Side-chain changes in a nanobody designed against a PqqD family protein

Target, a PqqD family protein from the Terrabacteria group (possibly a single domain of it): MVSMRVSLPADVLVRRLKTESVLLSLRSEQYFGLDAVGTRMWEVLTTSESVEAACTLLLGEYDVEAAVLRQDALNLIAELVRHGLLETSDE

Starting binder, a 114-residue nanobody: QVQLVESGGGLVQAGGSLRLSCAASGSNFSLYVAGWYRQAPGKQRELVAAINPYGNINYADSVKGRFTLSRDNAKNTVYLQMNSLKPEDTAVYYCNVHRGIYYWGQGTQVTVSS

The two are predicted to dock like this:
Amino acid sequence: MVSMRVSLPADVLVRRLKTESVLLSLRSEQYFGLDAVGTRMWEVLTTSESVEAACTLLLGEYDVEAAVLRQDALNLIAELVRHGLLETSDE
Amino acid sequence: QVQLVESGGGLVQAGGSLRLSCAASGSNFSLYVAGWYRQAPGKQRELVAAINPYGNINYADSVKGRFTLSRDNAKNTVYLQMNSLKPEDTAVYYCNVHRGIYYWGQGTQVTVSS
Repeated sequence: MVSMRVSLPADVLVRRLKTESVLLSLRSEQYFGLDAVGTRMWEVLTTSESVEAACTLLLGEYDVEAAVLRQDALNLIAELVRHGLLETSDE
Repeated sequence: QVQLVESGGGLVQAGGSLRLSCAASGSNFSLYVAGWYRQAPGKQRELVAAINPYGNINYADSVKGRFTLSRDNAKNTVYLQMNSLKPEDTAVYYCNVHRGIYYWGQGTQVTVSS
């Protein structure tokens, strides 16, 4: 986890709707919605140097146990990767 | 990933009642925001009612006092009790749950005749 980085694939479009998001996979032509928490986690994950760095930042934004936040982040990553909406890499 | 199965829709006369059920599978349901949206022909999908993991419930103004949302975490099921139904309540009702990602049911038709 701590050394893992995520990135947005080139074939995914993101439309922000206030605090929520819609992600479109150009490959599958399917839409996927993120709620406000999911949108913020996605933003921080895709702009941080690592998943660990992203979780550290998110812990400052949300009143939640660190283990819960990390599991939520990993679950989000796993679901978005499964749908082709994120890519992962190791450093 | 979460799969949702709705039931309880149908045809009812104005003033009548229906109870919608939505059973969720795949994840610990108590951690999700769960509820119902509806979409009438030619209209945008709108929130009807939602319950968060802390038990706080939000209702659309148009249904307050007539609809009651409840959740049974042991059965991973959310219920919408709809009383004093009006023709304006006619719509496809969609079960929705989310925790980061939105998951939707296929919808159940509710038709309220005058």

The site on the target comprised strand residues, including Glu20, Gly33 and Leu34, the loop residue Asp35, and a helical surface bearing Asp72, Leu76, Glu79 and Arg82. Every structure and binding outcome described here was computed, and none was measured. Numbering is sequential along each chain and follows no antibody scheme.

The starting binder engaged this site mainly through CDR3. Its His98 and the backbone of Gly100 hydrogen-bonded to target Asp35, Arg99 formed a salt bridge with Asp72, and Ile101 lay against Leu76 and Glu79. Binder Tyr102 paired backbones with Gly33, hydrogen-bonded to Glu20, and rested on Glu20 and Gly33 through Asp35. In the framework, Gln1 hydrogen-bonded to target Glu79 and Arg82. Each round was compared with the working design, the best sequence up to that point.

In round 1, with H98T, I101F and Y103W in CDR3, predicted affinity was lower. The changes replaced the histidine bonded to target Asp35, enlarged the side chain on Leu76 and Glu79, and altered a tyrosine that only grazed Glu79. No reliable binding pose emerged, and the loss could not be assigned to any one change.

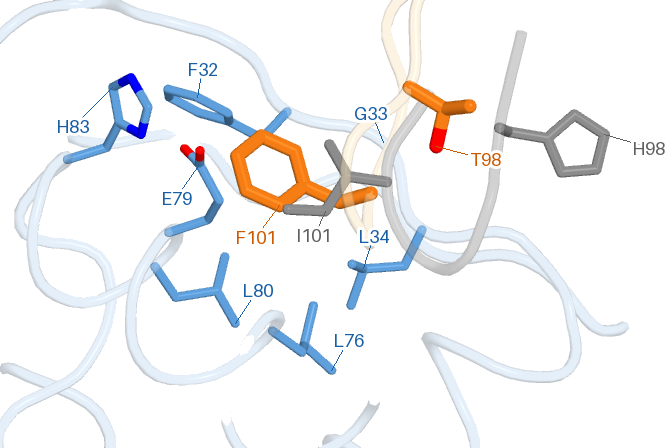
Binder changes I101F and H98T near target Phe32, Gly33, Leu34, Leu76 and Glu79, with old side chains in gray, new ones in orange and target residues in blue. In every panel, a dashed line is a polar contact in that particular model; the text goes by what most predictions agree on, which may be fewer bonds.

In round 2, the computed outcome of Y103R was a loss relative to the working design. Arginine might have been expected to suit the nearby target Glu79, but the variant could not be placed with confidence. The marginal contact of Tyr103 did not explain this; its ring may have supported the binder's own loop.

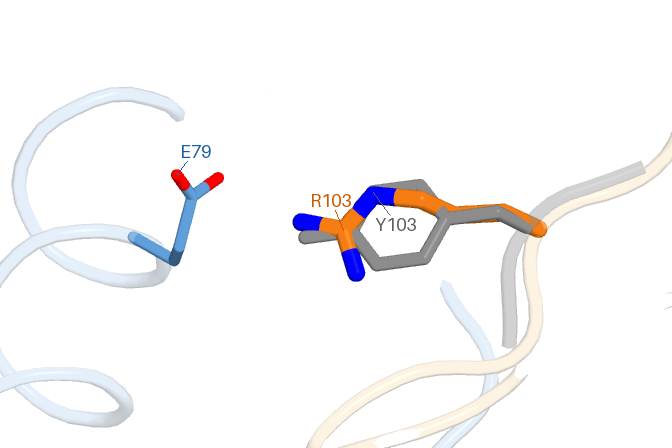
Y103R beside target Glu79, with the variant laid onto the working design's pose.

Round 3 tested Y102S, which was predicted to be affinity-reducing. Binder Tyr102 had covered target Glu20, Gly33, Leu34 and Asp35, and without it the binding mode was uncertain. Serine could in principle keep the backbone bond to Gly33, but it probably offered too little nonpolar surface to cover the strand.

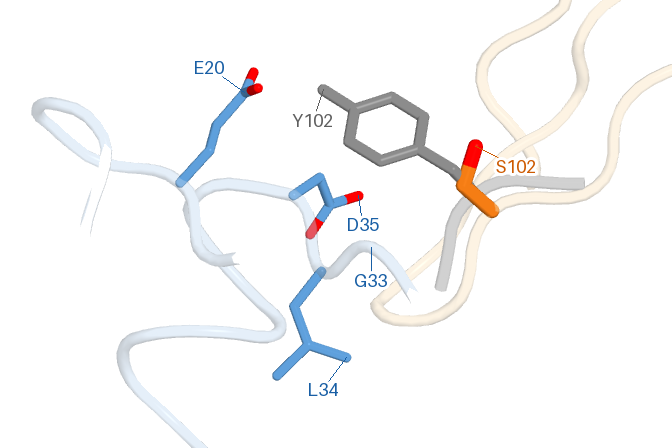
Y102S superposed on the working design's pose, with target Glu20, Gly33, Leu34 and Asp35.

In round 4, the variant carrying H98N, I101V and Y103L was predicted to recognize the target less well than the working design. Asparagine has a shorter reach than the histidine bonded to target Asp35, valine offers less surface to Leu76, and leucine lacks the ring of Tyr103. The complex was poorly defined, and any of these could have been responsible.

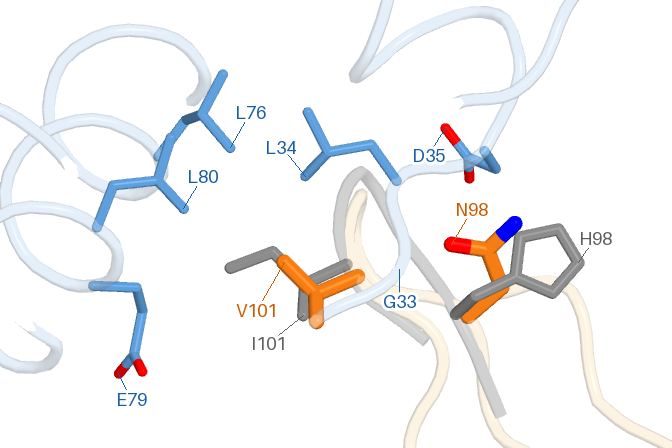
I101V and H98N superposed on the working design's pose, near target Leu34, Asp35, Leu76 and Glu79.

With H98Y alone in round 5, modelled affinity fell. Binder His98 had both packed against target Asp35 and hydrogen-bonded to it, whereas the tyrosine variant found no dependable pose. Tyrosine can also donate a hydrogen bond, but its hydroxyl lies farther from the backbone, suggesting that the compact geometry of histidine mattered.

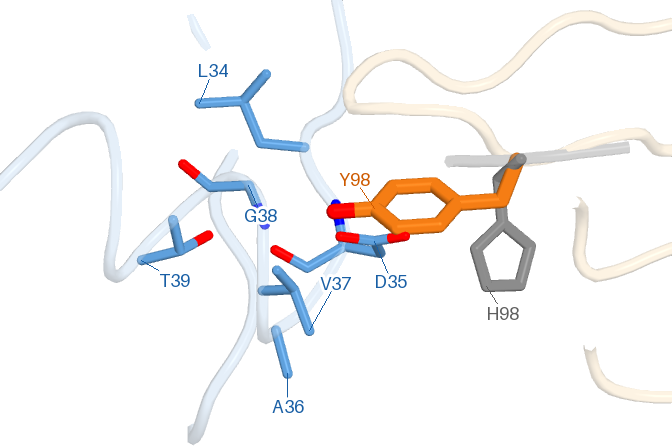
H98Y laid onto the working design's pose, beside the target segment from Leu34 to Thr39.

Round 6 combined H98Y, R99T and G100R, for a predicted loss. Besides repeating the tyrosine change, it removed the arginine paired with target Asp72 and added a long, charged side chain where the binder backbone met Asp35. The pose was again unresolved. Since H98Y was unfavorable alone, little could be concluded about the other changes, and the starting sequence remained the working design.

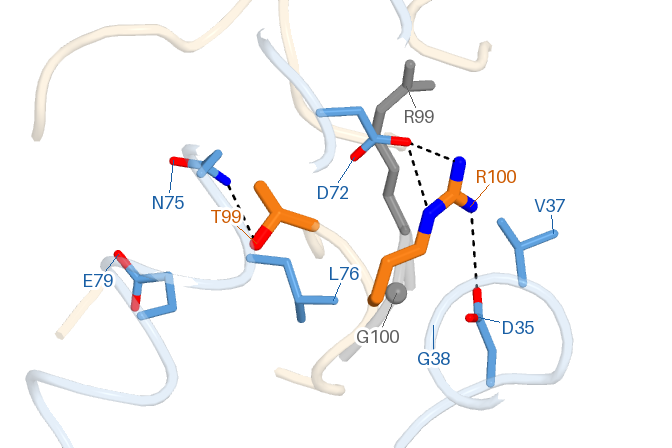
G100R and R99T with target Asp35, Val37, Gly38, Asp72 and Leu76.

In round 7, Y102I was computed to be affinity-enhancing. Binder Ile102 kept the backbone bond to target Gly33 and the packing on Gly33, Leu34 and Asp35. The tyrosine's hydrogen bond to Glu20 disappeared, as did the bond from the binder's Gln1 backbone to Glu79, so the contacts alone did not explain the gain. Isoleucine is branched at its beta carbon and favors an extended backbone, which may have steadied the strand pairing while retaining the nonpolar cover that serine lacked. Y102I was carried forward.

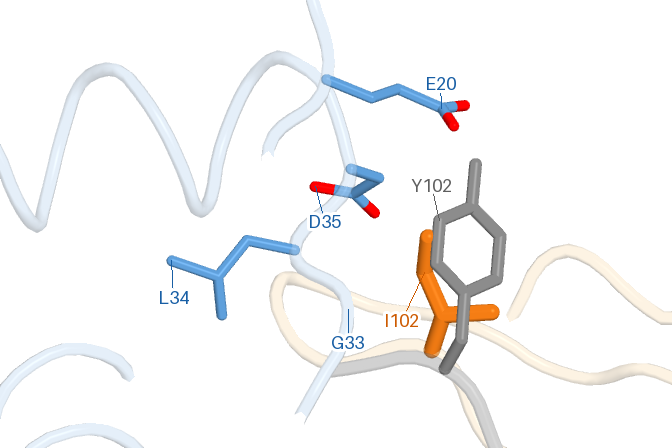
Y102I against target Glu20, Gly33, Leu34 and Asp35.

In round 8, the G100I variant showed better predicted recognition than the working design. Binder Gly100 had contributed only backbone hydrogen bonds to target Asp35. Isoleucine preserved these and added packing against Gly38, Met41, Asp72 and Leu76. It apparently filled a largely nonpolar space between helices that glycine had left empty, and it joined the working design.

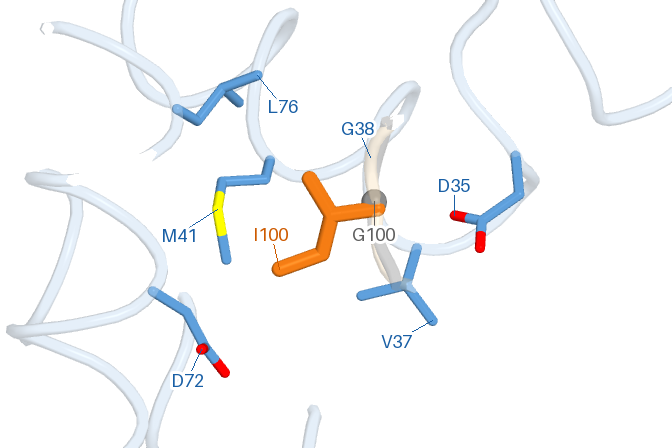
G100I among target Asp35, Val37, Gly38, Met41, Asp72 and Leu76.

Once L31R and V33T in CDR1 and R99F in CDR3 were introduced in round 9, predicted affinity was higher. Binder Leu31 had made no persistent contact, but Arg31 formed a salt bridge with target Asp72. Phe99 gave up the bridge made by Arg99 and packed against the same aspartate, while position 33 made no stable contact before or after. The charge pairing thus moved from CDR3 to CDR1. The round did not separate the contributions, and all three changes were kept.

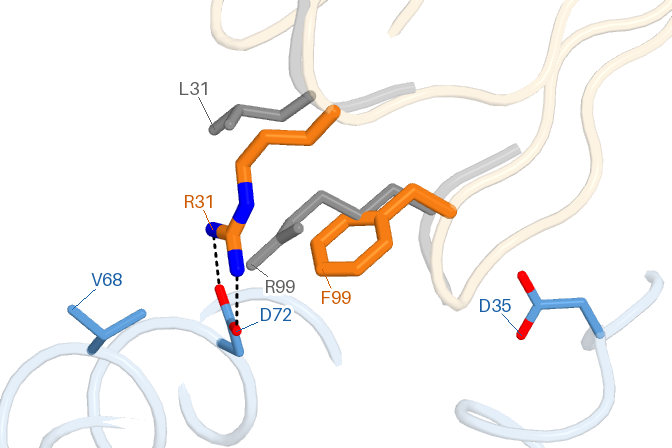
R99F and L31R near target Asp35, Val68 and Asp72.

The predicted result of I102L in round 10 was a loss. Leucine retained the backbone bond to target Gly33 and the packing on Gly33, Leu34 and Asp35, but lacked the contact with Glu20 that Ile102 had by then acquired. Since the two residues are isomers, shape was the likely cause, with leucine branching farther from the backbone. Ile102 was retained.

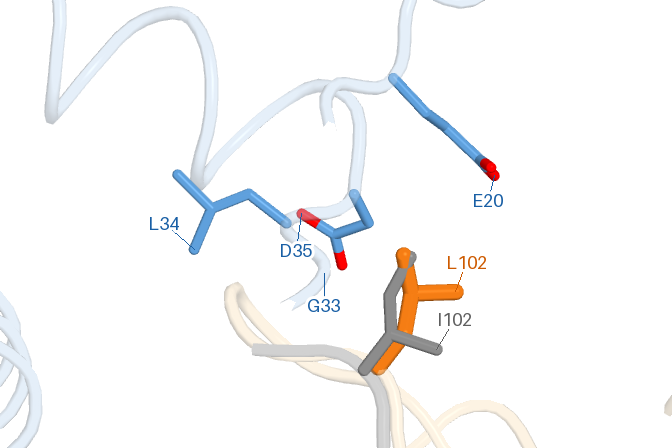
I102L against target Glu20, Gly33, Leu34 and Asp35.

Round 11 made the reversion R31L, which was predicted to be strongly affinity-reducing. The salt bridge to target Asp72 vanished and leucine made no lasting contact; a regained hydrogen bond from binder Gln1 to Arg82 did not compensate. This isolated the value of Arg31 in the working design. Leucine had served at the start, when Arg99 paired with Asp72, so the likely requirement was a positive partner for that aspartate from one loop or the other.

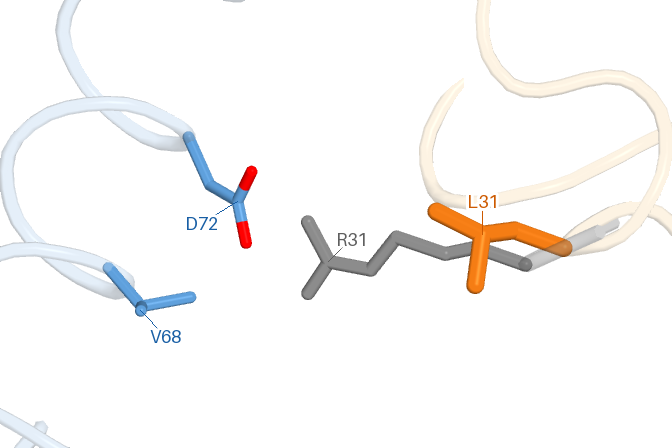
R31L near target Val68 and Asp72.

In round 12, the variant with I100L, I102T and Y103F had far poorer modelled recognition than the working design. It reshaped the side chain lying against target Met41 and Leu76, put a smaller, more polar residue over the strand, and removed the hydroxyl of binder Tyr103. No credible pose remained. Even these conservative changes were not tolerated together, although their separate effects were unknown.

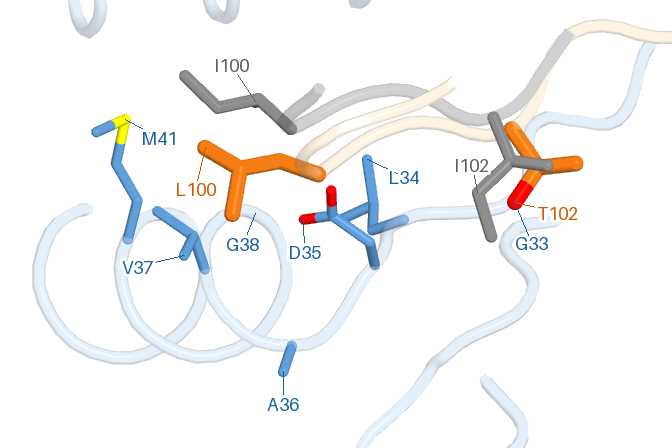
I100L and I102T superposed on the working design's pose, with target Gly33 through Gly38 and Met41.

With Y103V in round 13, predicted affinity was much lower. Binder Tyr103 still made only glancing contact with target Glu79, yet the valine variant had no well-defined pose. Both charged arginine and small, nonpolar valine had now been unfavorable on their own, consistent with a structural role for the tyrosine that its target contacts did not reveal.

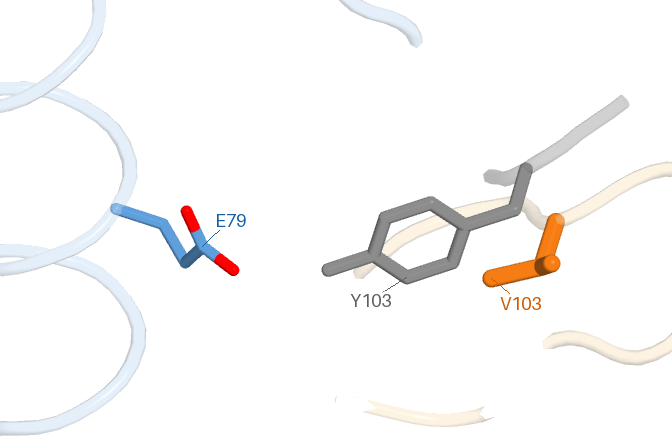
Y103V beside target Glu79.

For F99Y, I102L and Y103D in round 14, the computed outcome was a large loss. The variant added a hydroxyl to the ring on target Asp72, repeated the leucine of round 10, and placed a negative charge near Glu79. Its position on the target was uncertain. Charge repulsion or removal of the Tyr103 ring may have compounded the cost of leucine, but neither was isolated here.

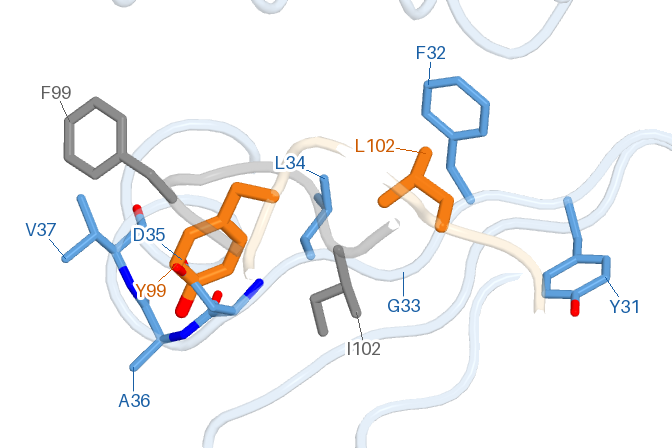
F99Y and I102L laid onto the working design's pose, along target Tyr31 through Val37.

Round 15 brought together R31S, F99I and I102W, a set predicted to be strongly affinity-reducing. It removed the arginine and the aromatic ring that met target Asp72 and put a bulky indole over the strand, and no trustworthy pose was obtained. Given round 11, losing the salt bridge was a plausible cause, though the other changes may also have contributed.

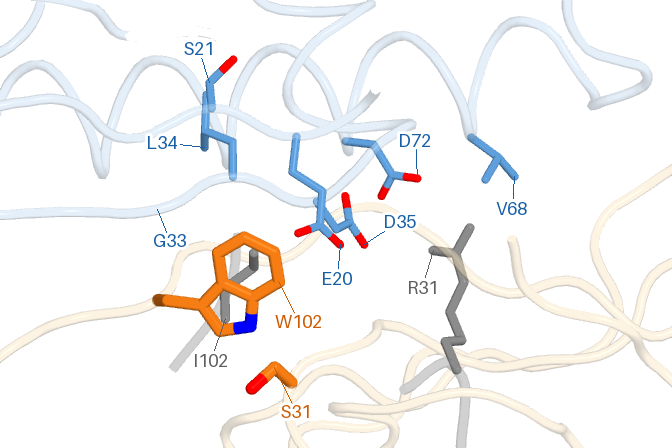
I102W and R31S with target Glu20, Gly33, Leu34, Asp35, Val68 and Asp72.

In round 16, the variant with N28G in CDR1 and N52D and Y54G in CDR2 was predicted to recognize the target better than the working design. None of these positions made a sustained target contact before or after, so the contacts offered no explanation. The glycines may have eased turns in the binder's loops, but no change could be credited individually. All three were carried forward.

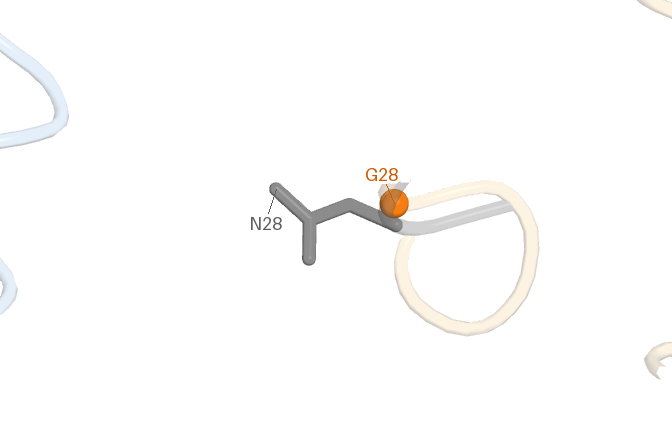
N28G in the binder, with no target residue close enough to be drawn.

That variant was the best design overall, with a confidently modelled interface and far better predicted binding than the start. It carried N28G, L31R, V33T, N52D, Y54G, R99F, G100I and Y102I.

Final binder: QVQLVESGGGLVQAGGSLRLSCAASGSGFSRYTAGWYRQAPGKQRELVAAIDPGGNINYADSVKGRFTLSRDNAKNTVYLQMNSLKPEDTAVYYCNVHFIIIYWGQGTQVTVSS

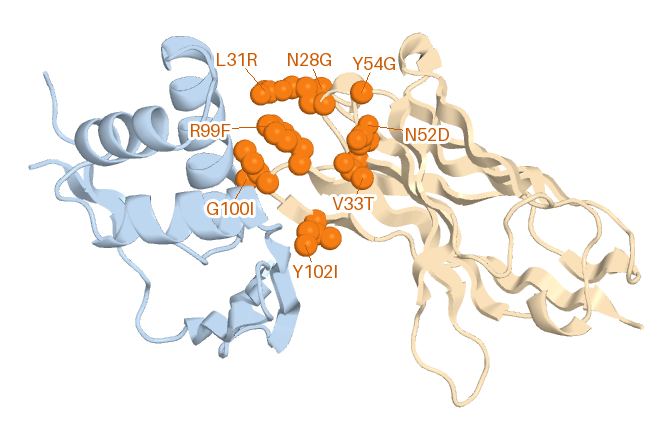
The whole final complex, with the target in pale blue, the binder in pale orange and side chains that differ from the start as orange spheres.

For this target, the predictions favored an interface carried by binder positions 98 to 102, with Arg31 supplying a positive partner for target Asp72. The backbones at binder positions 100 and 102 hydrogen-bonded to Asp35 and Gly33, and isoleucine suited both: Ile100 packed among target Val37, Gly38, Met41, Asp72 and Leu76, while Ile102 covered Glu20 and Gly33 through Asp35. Position 98 favored histidine as a compact hydrogen-bonding partner for Asp35. Nonpolar Ile101 lay on target Phe32, Leu76 and Glu79, and aromatic Phe99 on Asp72, although neither position was varied alone.

The predictions disfavored leaving target Asp72 without a salt bridge, placing tyrosine at binder position 98, and using serine or even leucine at 102. They also argued against replacing Tyr103, since every variant that did so fared worse despite that residue's slight contact with the target.